# Designing a nanobody against a Pseudomonas cytoplasmic protein

The target is a cytoplasmic protein from Pseudomonas: MNHFDTELEKSLKTDNIHYERLPKKDEENLINKIQQKITFSGSQINWKILQNATDLSHIDKSLAFSEISEKLNSLGVQRVIFLGDSAIEYAYSIAIADLRRALDIFAEFPQHTYIFPEQLHWIACLAFEGHIDYADLPYDEA

Starting nanobody, numbered sequentially rather than by an antibody scheme: EVQLVESGGGVVQPGGSLRLSCVASRISIKNLNMAWYRQTPGNQRDWLATISNKGITEYADSVKGRFTVSRDNAKNTVYLQMNSLRPEDTALYYCRDLLRRYWGQGTLVTVSS

Here is the predicted structure of the unmutated complex.
Amino acid sequence: MNHFDTELEKSLKTDNIHYERLPKKDEENLINKIQQKITFSGSQINWKILQNATDLSHIDKSLAFSEISEKLNSLGVQRVIFLGDSAIEYAYSIAIADLRRALDIFAEFPQHTYIFPEQLHWIACLAFEGHIDYADLPYDEA
Amino acid sequence: EVQLVESGGGVVQPGGSLRLSCVASRISIKNLNMAWYRQTPGNQRDWLATISNKGITEYADSVKGRFTVSRDNAKNTVYLQMNSLRPEDTALYYCRDLLRRYWGQGTLVTVSS
């Protein structure tokens, strides 16, 4: 486990955030499913082709994180996955009750942070460059 | 452990060409969106090109028309063909999986007369 994950988990524990590290096999399965639902424009998800895409990059960061939290709570999910693309090695499952505080913690790391429920019907990204976006994802056909 | 290994860098004159390779091991790239980046000292890694898991490509304006990204899933390899090279293309070049942190160690390209 690298230095960034150690620092992250220390911060999560200090704030009494309920989290689980995902097993790598589960993380790989989620990544494969998400990558089939999205394309990229440059280094970012191509938000404009996704339904209900919302760009929060122009508002205060605290308000943007509150909106992301409200959206995820409105989905009725119990846990949310945080996946970093650079600094943080593992994906983390965070209890919905701790989501708002977790956003502040993950946003401090030098990476794109992707945030989505296990059901994979919604995604947000806190981009390293400061962009904040979210959108609906298409549902799976079983 | 997952590894991405870039190769094909070197010293070339302005207007020259190079072909970079990125070979993945212990992970299959066939379902992954892959990208090339470059980095100069003291700066962030700049995105250059993306090739989707379905083979759709996109390029940064600075390299469009000069660079071509491609993939060979059977060889677990992504390529970057670099033509009409300029001194400002001098950098350390990296490949990666866009959603995961699988970075390579980089390959150095130097463009100088």
């Amino acid at each position: 486990m690298n230095h960034f994950d150690t620092e992250l988990e220390k911060s999560l524990k200090t704030d009494n955030i309920h989290y689980e590290r995902l097993p790598k096999k589960d993380e790989e399965n989620l990544i494969n499913k998400i990558q089939q639902k999205i394309t990229f424009s440059g280094s970012q998800i191509n938000w404009k082709i996704l339904q209900n895409a919302t760009d929060l990059s122009h508002i205060d960061k605290s308000l943007a994180f509150s909106e992301i939290s409200e959206k995820l709570n409105s989905l009725g999910v119990q846990r949310v996955i945080f996946l970093g693309d650079s600094a943080i090695e593992y994906a983390y499952s965070i209890a919905i009750a701790d989501l708002r505080r977790a956003l502040d913690i993950f946003a401090e790391f030098p990476q794109h942070t992707y945030i989505f429920p296990e059901q994979l019907h919604w995604i947000a990204c806190l981009a390293f460059e400061g962009h904040i976006d979210y959108a609906d994802l298409p549902y799976d056909e079983a | 452990e997952v590894q991405l290994v870039e190769s094909g860098g070197g010293v070339v004159q302005p207007g020259g060409s190079l072909r970079l390779s990125c070979v993945a091991s212990r992970i299959s790239i066939k379902n992954l969106n892959m990208a090339w980046y470059r980095q100069t000292p003291g700066n962030q890694r700049d995105w250059l090109a993306t090739i989707s898991n379905k083979g759709i490509t996109e390029y940064a304006d600075s390299v469009k028309g000069r660079f071509t990204v491609s993939r060979d899933n059977a060889k677990n390899t992504v390529y970057l063909q670099m033509n009409s090279l300029r001194p400002e293309d001098t950098a350390l070049y990296y490949c990666r999986d866009l959603l995961r942190r699988y970075w390579g160690q980089g390959t150095l390209v130097t463009v100088s007369s």

Every structure here, and every verdict on whether a change raises, lowers or preserves binding, is computed rather than measured.

## CDR3 and CDR2

Problem: Binder Leu99 rests against target Ile31, Ile34, Gln35, Phe40 and Tyr114, while Tyr102 makes no lasting contact. Does L99Q+Y102F tighten or loosen binding?

Solution: Loosens it, by prediction, and no reliable bound structure emerges. A polar glutamine probably suits this greasy patch poorly, though Y102F may contribute.

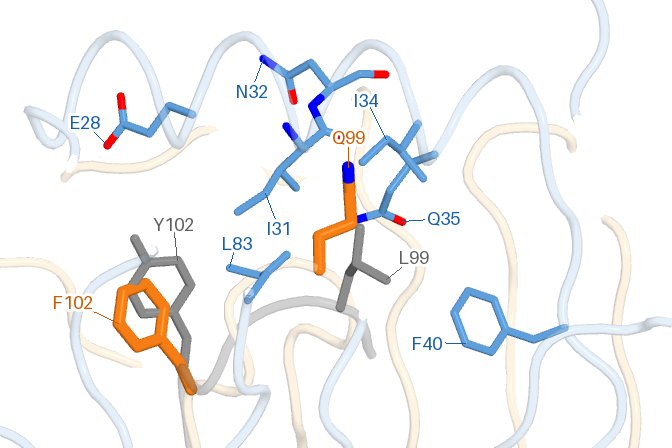
L99Q+Y102F overlaid on the earlier pose near target Ile31, Ile34 and Phe40, with old side chains gray, new ones orange and target residues blue. Here and below, any dashes link polar atoms that lie close in one sampled model; a bond that most other predictions lack is treated as absent in the text.

Problem: Binder Glu58 hydrogen-bonds to target Ser41 and the Gly42 backbone, and Arg100 touches target Ile31. Keep or cut E58H+R100Y?

Solution: Cut; predicted binding worsens, and the binder's placement becomes uncertain. Either ring could be at fault.

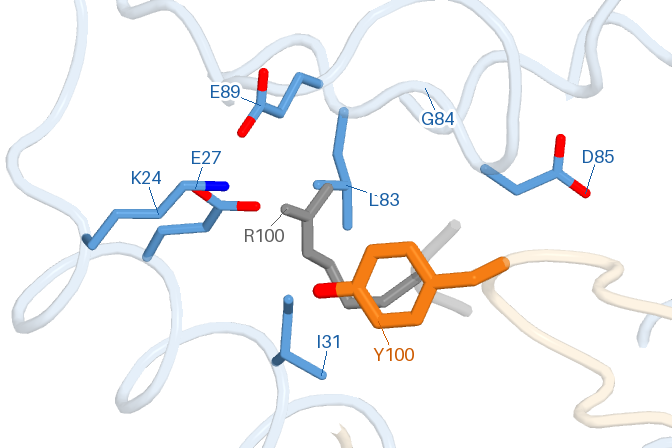
R100Y near target Glu27, Ile31 and Glu89.

Problem: Binder Arg101 lies along target Asp85, Ser86, Ile88 and Glu89, with hydrogen bonds to that loop's backbone. Would R101H strengthen binding?

Solution: No, it is expected to stay about the same, so the starting design stands. His101 touches Asp85, Ser86 and Glu89 and bonds to the Ser86 backbone, apparently an adequate substitute.

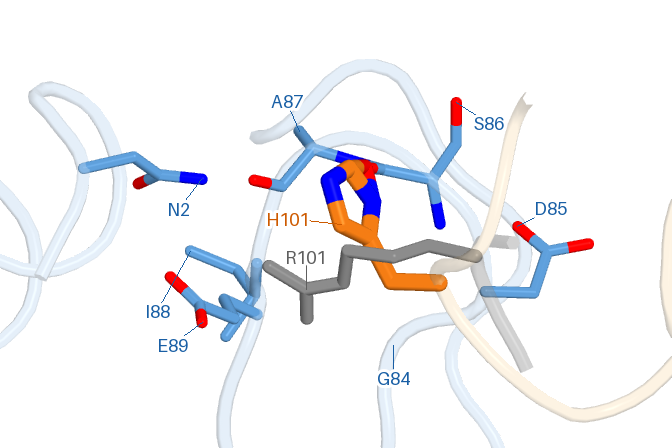
R101H beside target Asp85, Ser86 and Glu89.

Problem: Binder Leu99 sits in the patch around target Ile31, Ile34 and Phe40. What happens to binding with L99F?

Solution: It is predicted to rise, and this becomes the best design so far. Phe99 gains target Ile38, Leu83 and Ile123, although it loses Phe40 in this model and binder Arg101 leaves target Ile88. The larger ring probably fills the hydrophobic pocket more completely.

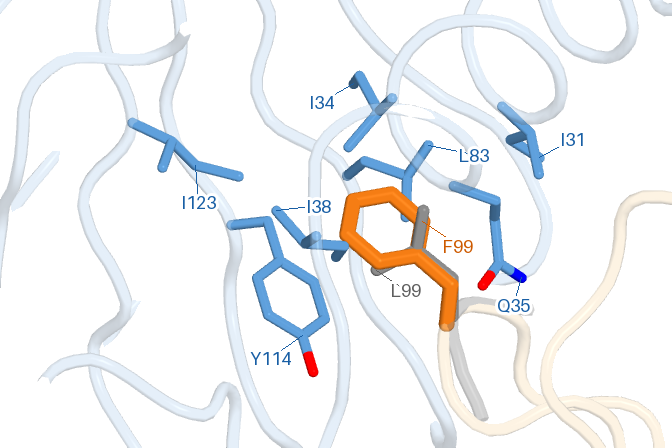
L99F among target Ile31, Ile34, Ile38, Leu83, Tyr114 and Ile123.

Problem: Binder Lys54 in CDR2 has no consistent target partner. Does K54L tighten or loosen binding?

Solution: Seemingly neither, in the model, so it is set aside. Leucine finds no partner either, which may explain the indifference.

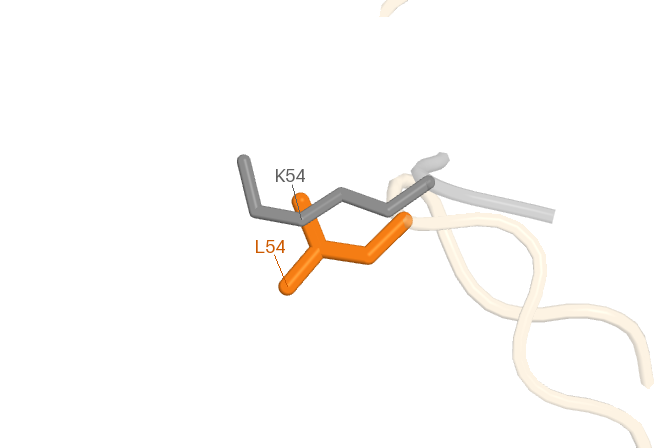
K54L, with no target residue close enough to draw.

Problem: Binder Leu98 leans on target Phe40. What is the call on L98H?

Solution: Cut; predicted binding falls sharply, with no dependable pose. The polar, rigid imidazole is probably a poor replacement for leucine's hydrophobic contact.

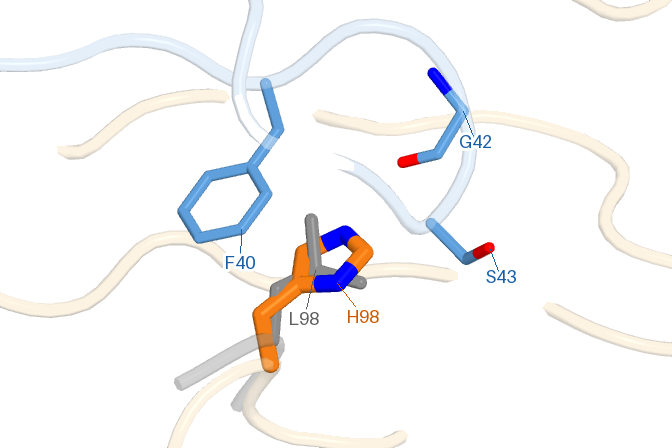
L98H near target Phe40, Gly42 and Ser43.

Problem: Binder Arg100 now touches target Ile31 and bonds to the Gly84 and Glu89 backbones, while Tyr102 remains unengaged. Would R100N+Y102E strengthen binding?

Solution: No, it is predicted to weaken, and the complex is unresolved. Asparagine may lack arginine's reach, or the added negative charge may disfavor this acidic region.

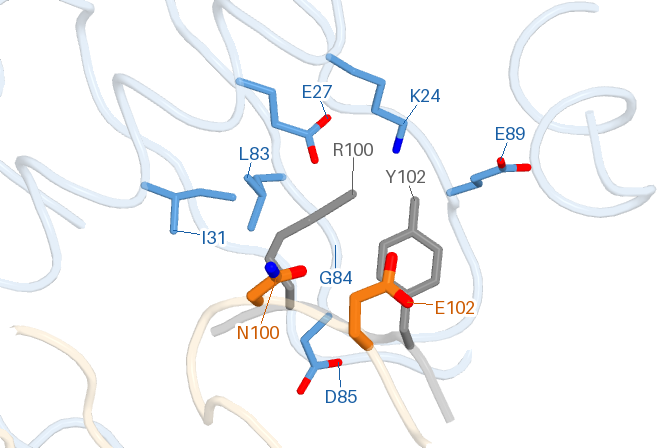
R100N+Y102E, with target Ile31, Gly84 and Glu89.

Problem: Binder Asp97 grazes target Gln35, and Arg101 pairs backbone to backbone with target Asp85. What happens with D97P+R101E?

Solution: Predicted binding goes down, without a convincing pose. Proline could distort CDR3, and glutamate could repel Asp85; the variant cannot separate these effects.

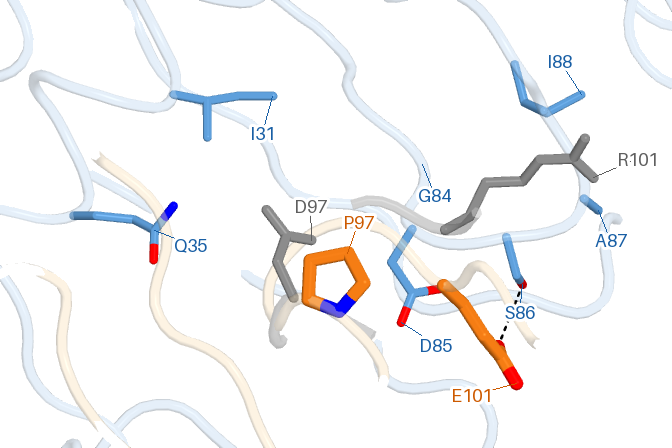
D97P+R101E, with target Gln35, Asp85 and Ser86.

## The target loop around Gly42

Problem: Binder Lys54 is still unengaged, while Glu58 touches target Ser41 and bonds to the Gly42 backbone. Does K54L+E58D tighten or loosen binding?

Solution: Tightens it, by prediction, and both changes join L99F in the best design so far. Asp58 keeps the bond and nestles against Gly42, while Leu54 meets target Thr39. Binder Asn33 shifts its hydrogen bonds from target Gln35 to Thr39 and the Phe40 backbone. Since K54L alone was neutral, the shorter acid may let the binder settle differently, perhaps with leucine's help.

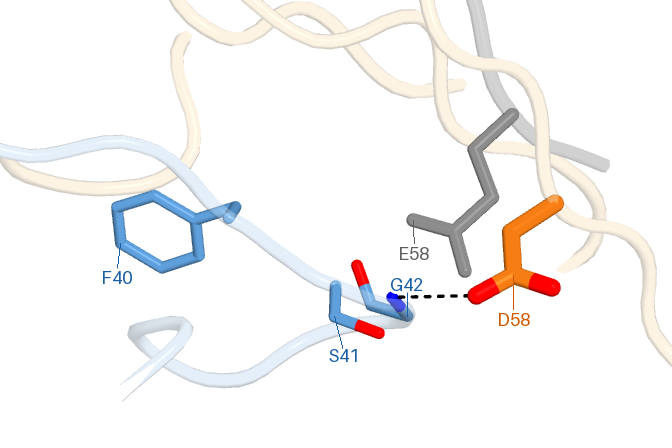
E58D beside target Phe40, Ser41 and Gly42.

Problem: Binder Asp58 holds target Gly42, and Tyr102 has no regular partner. Keep or cut D58H+Y102K?

Solution: Cut; modelled binding worsens. His58 retains the bond and adds Ser41, while Lys102 stays unengaged. Binder Arg100 switches its salt bridge from target Glu27 to Glu28, Leu98 leaves target Ser43, and Arg101 approaches target Lys24. That meeting of positive charges may hurt, but the contacts offer no clear explanation.

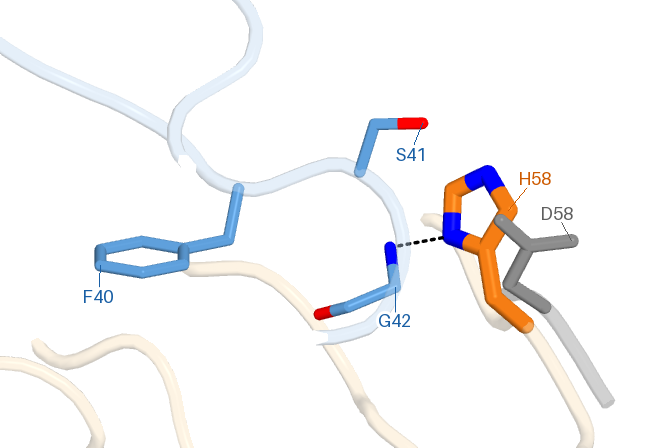
D58H beside target Phe40, Ser41 and Gly42.

## CDR3 and CDR1

Problem: Binder Arg96 forms a salt bridge with target Asp85. Arg100 forms one with target Glu27, lies near Lys24, touches Ile31 and Leu83, and bonds to the Gly84 and Glu89 backbones. Would R96A+R100Y strengthen binding?

Solution: No, it is expected to weaken greatly. Ala96 makes no sustained contact, Tyr100 only rests on Asp85, and binder Asn53 loses target Thr39. Removing both positive charges from an acidic surface is a plausible cause.

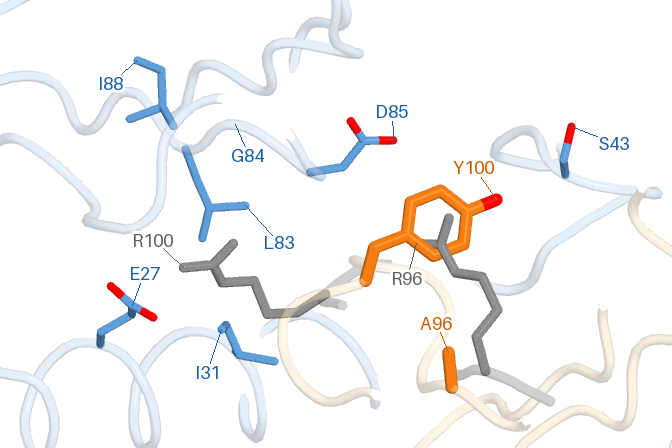
R96A+R100Y, with target Glu27, Ile31 and Asp85.

Problem: Binder Phe99 fills the pocket, here including target Phe40, and Arg100 spans target Glu27, Ile31 and Leu83. What happens with F99H+R100V?

Solution: Predicted binding drops steeply, leaving no trustworthy pose. Histidine is probably too polar for the pocket, and valine cannot supply arginine's salt bridge or side-chain hydrogen bonds. Either could dominate.

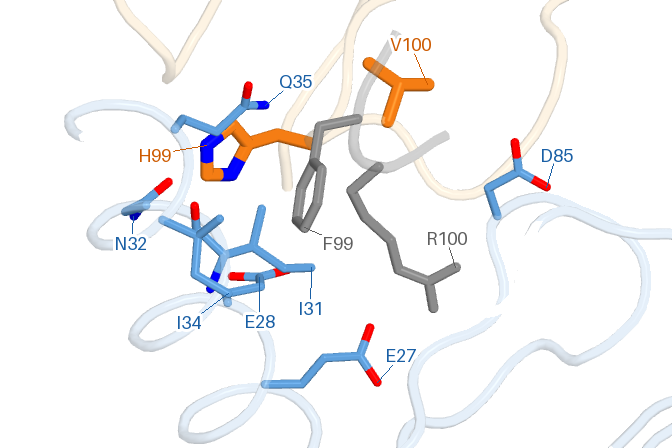
F99H+R100V overlaid on the earlier pose near target Glu27, Ile31 and Ile34.

Problem: Binder Asn33 bonds to target Thr39 and the Phe40 backbone, and Leu98 touches target Phe40 and Ser43. Does N33R+L98M tighten or loosen binding?

Solution: Loosens it greatly, by prediction, and the binder cannot be placed with confidence. Arginine may crowd this close contact, or flexible methionine may fit less snugly than leucine.

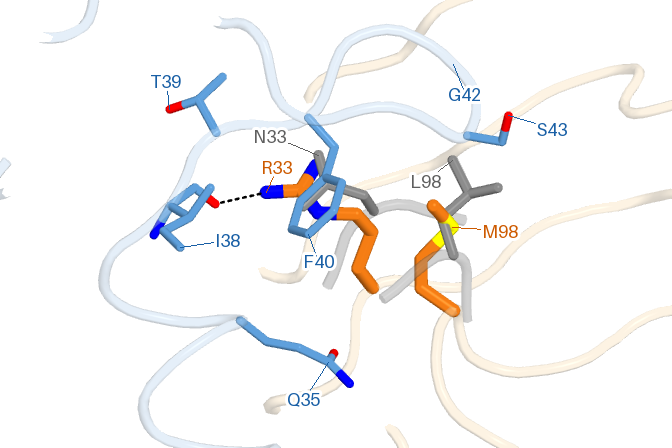
N33R+L98M near target Thr39, Phe40 and Ser43.

Problem: Binder Asp97 hydrogen-bonds to target Gln35, while Arg101 touches target Ser86 and forms a salt bridge with Asp85. What is the call on D97H+R101K?

Solution: Cut; predicted binding is far worse. His97 only brushes Gln35, and Lys101 keeps Ser86 but trades the salt bridge for a backbone bond to Asp85. Binder Asn33 returns from target Thr39 and Phe40 to Gln35. Losing Asp97's bond may unsettle this arrangement, though its role is not isolated.

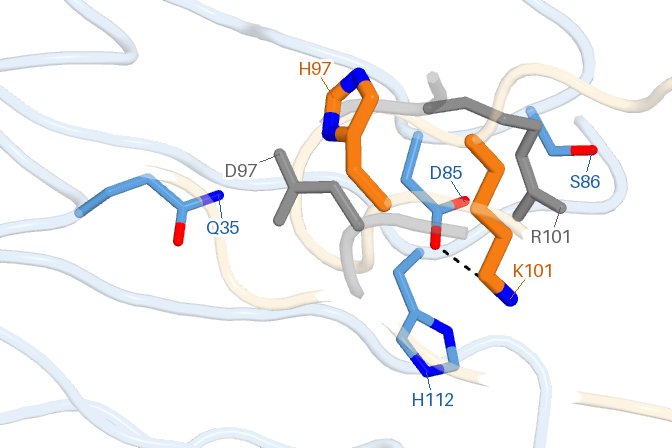
D97H+R101K, with target Gln35, Asp85 and Ser86.

Problem: Binder Arg96 and Arg101 both form salt bridges with target Asp85, and Arg101 also touches Ser86. Would R96K+R101H strengthen binding?

Solution: Yes, greatly, by prediction, and both changes enter the best design so far. Lys96 bonds to the Asp85 backbone, while His101 touches target Ser86 and Glu89 and bonds to the latter's backbone. Binder Arg100 moves from target Glu27 to Glu28 and bonds to Asn32, and binder Trp103 bonds to target Ser86. Smaller side chains may let CDR3 seat better, outweighing the lost Asp85 salt bridges. R101H alone was neutral in the starting design, so the gain may need Lys96 or the intervening changes.

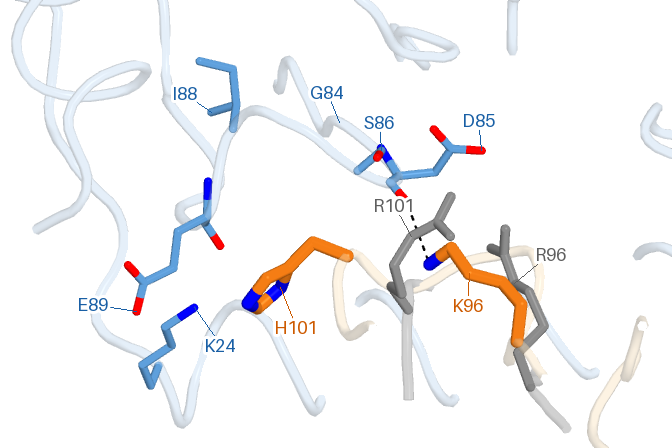
R96K+R101H beside target Asp85, Ser86 and Glu89.

Problem: Binder Asn31 makes only glancing contact with target Gln35. What happens with N31D?

Solution: Predicted binding stays put, and the change is dropped. Aspartate remains just as peripheral, so its charge probably matters little.

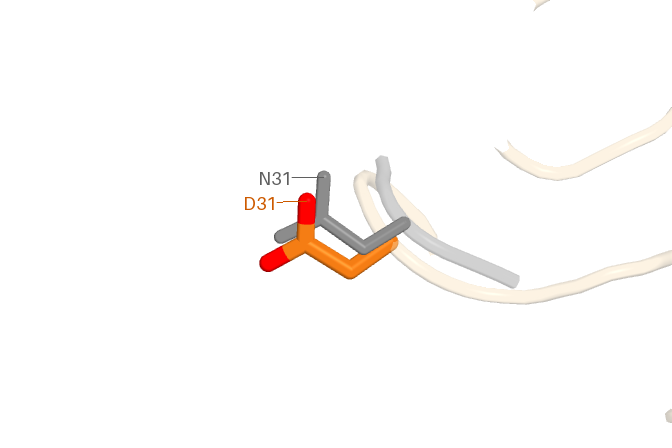
N31D, with no target residue near enough to show.

## The whole interface

The best design overall carries K54L+E58D+R96K+L99F+R101H. It has a confidently modelled interface and is predicted to bind far better than the start.

Final sequence: EVQLVESGGGVVQPGGSLRLSCVASRISIKNLNMAWYRQTPGNQRDWLATISNLGITDYADSVKGRFTVSRDNAKNTVYLQMNSLRPEDTALYYCKDLFRHYWGQGTLVTVSS

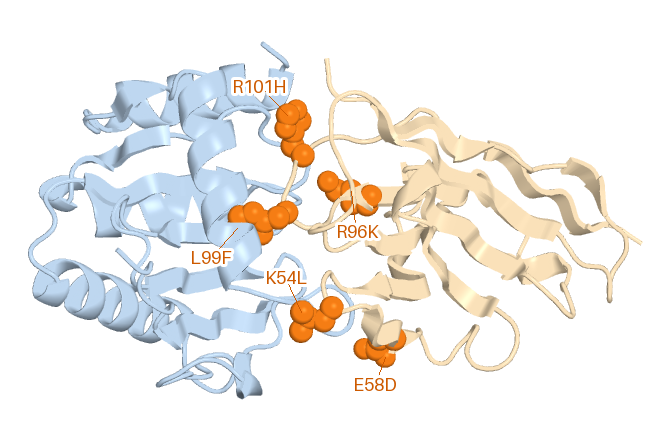
The final complex, with the target pale blue, the binder pale orange and changed side chains as orange spheres.

The predictions favor a large hydrophobic side chain at binder position 99, with phenylalanine filling the pocket lined by target Ile31, Ile34, Ile38, Phe40, Leu83, Tyr114 and Ile123. Beside it, they favor Leu98 against target Phe40. Variants with polar residues at either position fare worse.

Along target Asp85 to Glu89, the models prefer binder Lys96 and His101 together, bonding to the backbone, over a pair of arginines. They also support keeping binder Arg100 near target Glu28 and Asp97 at target Gln35, although both were only replaced alongside other changes. For the target loop from Thr39 to Gly42, they favor compact polar residues, binder Asn33 and Asp58, with Leu54 touching Thr39.

The predictions caution against stripping CDR3 of positive charge, adding acids at 101 or 102, and placing bulkier residues at 33 or 58, all on the evidence of paired changes.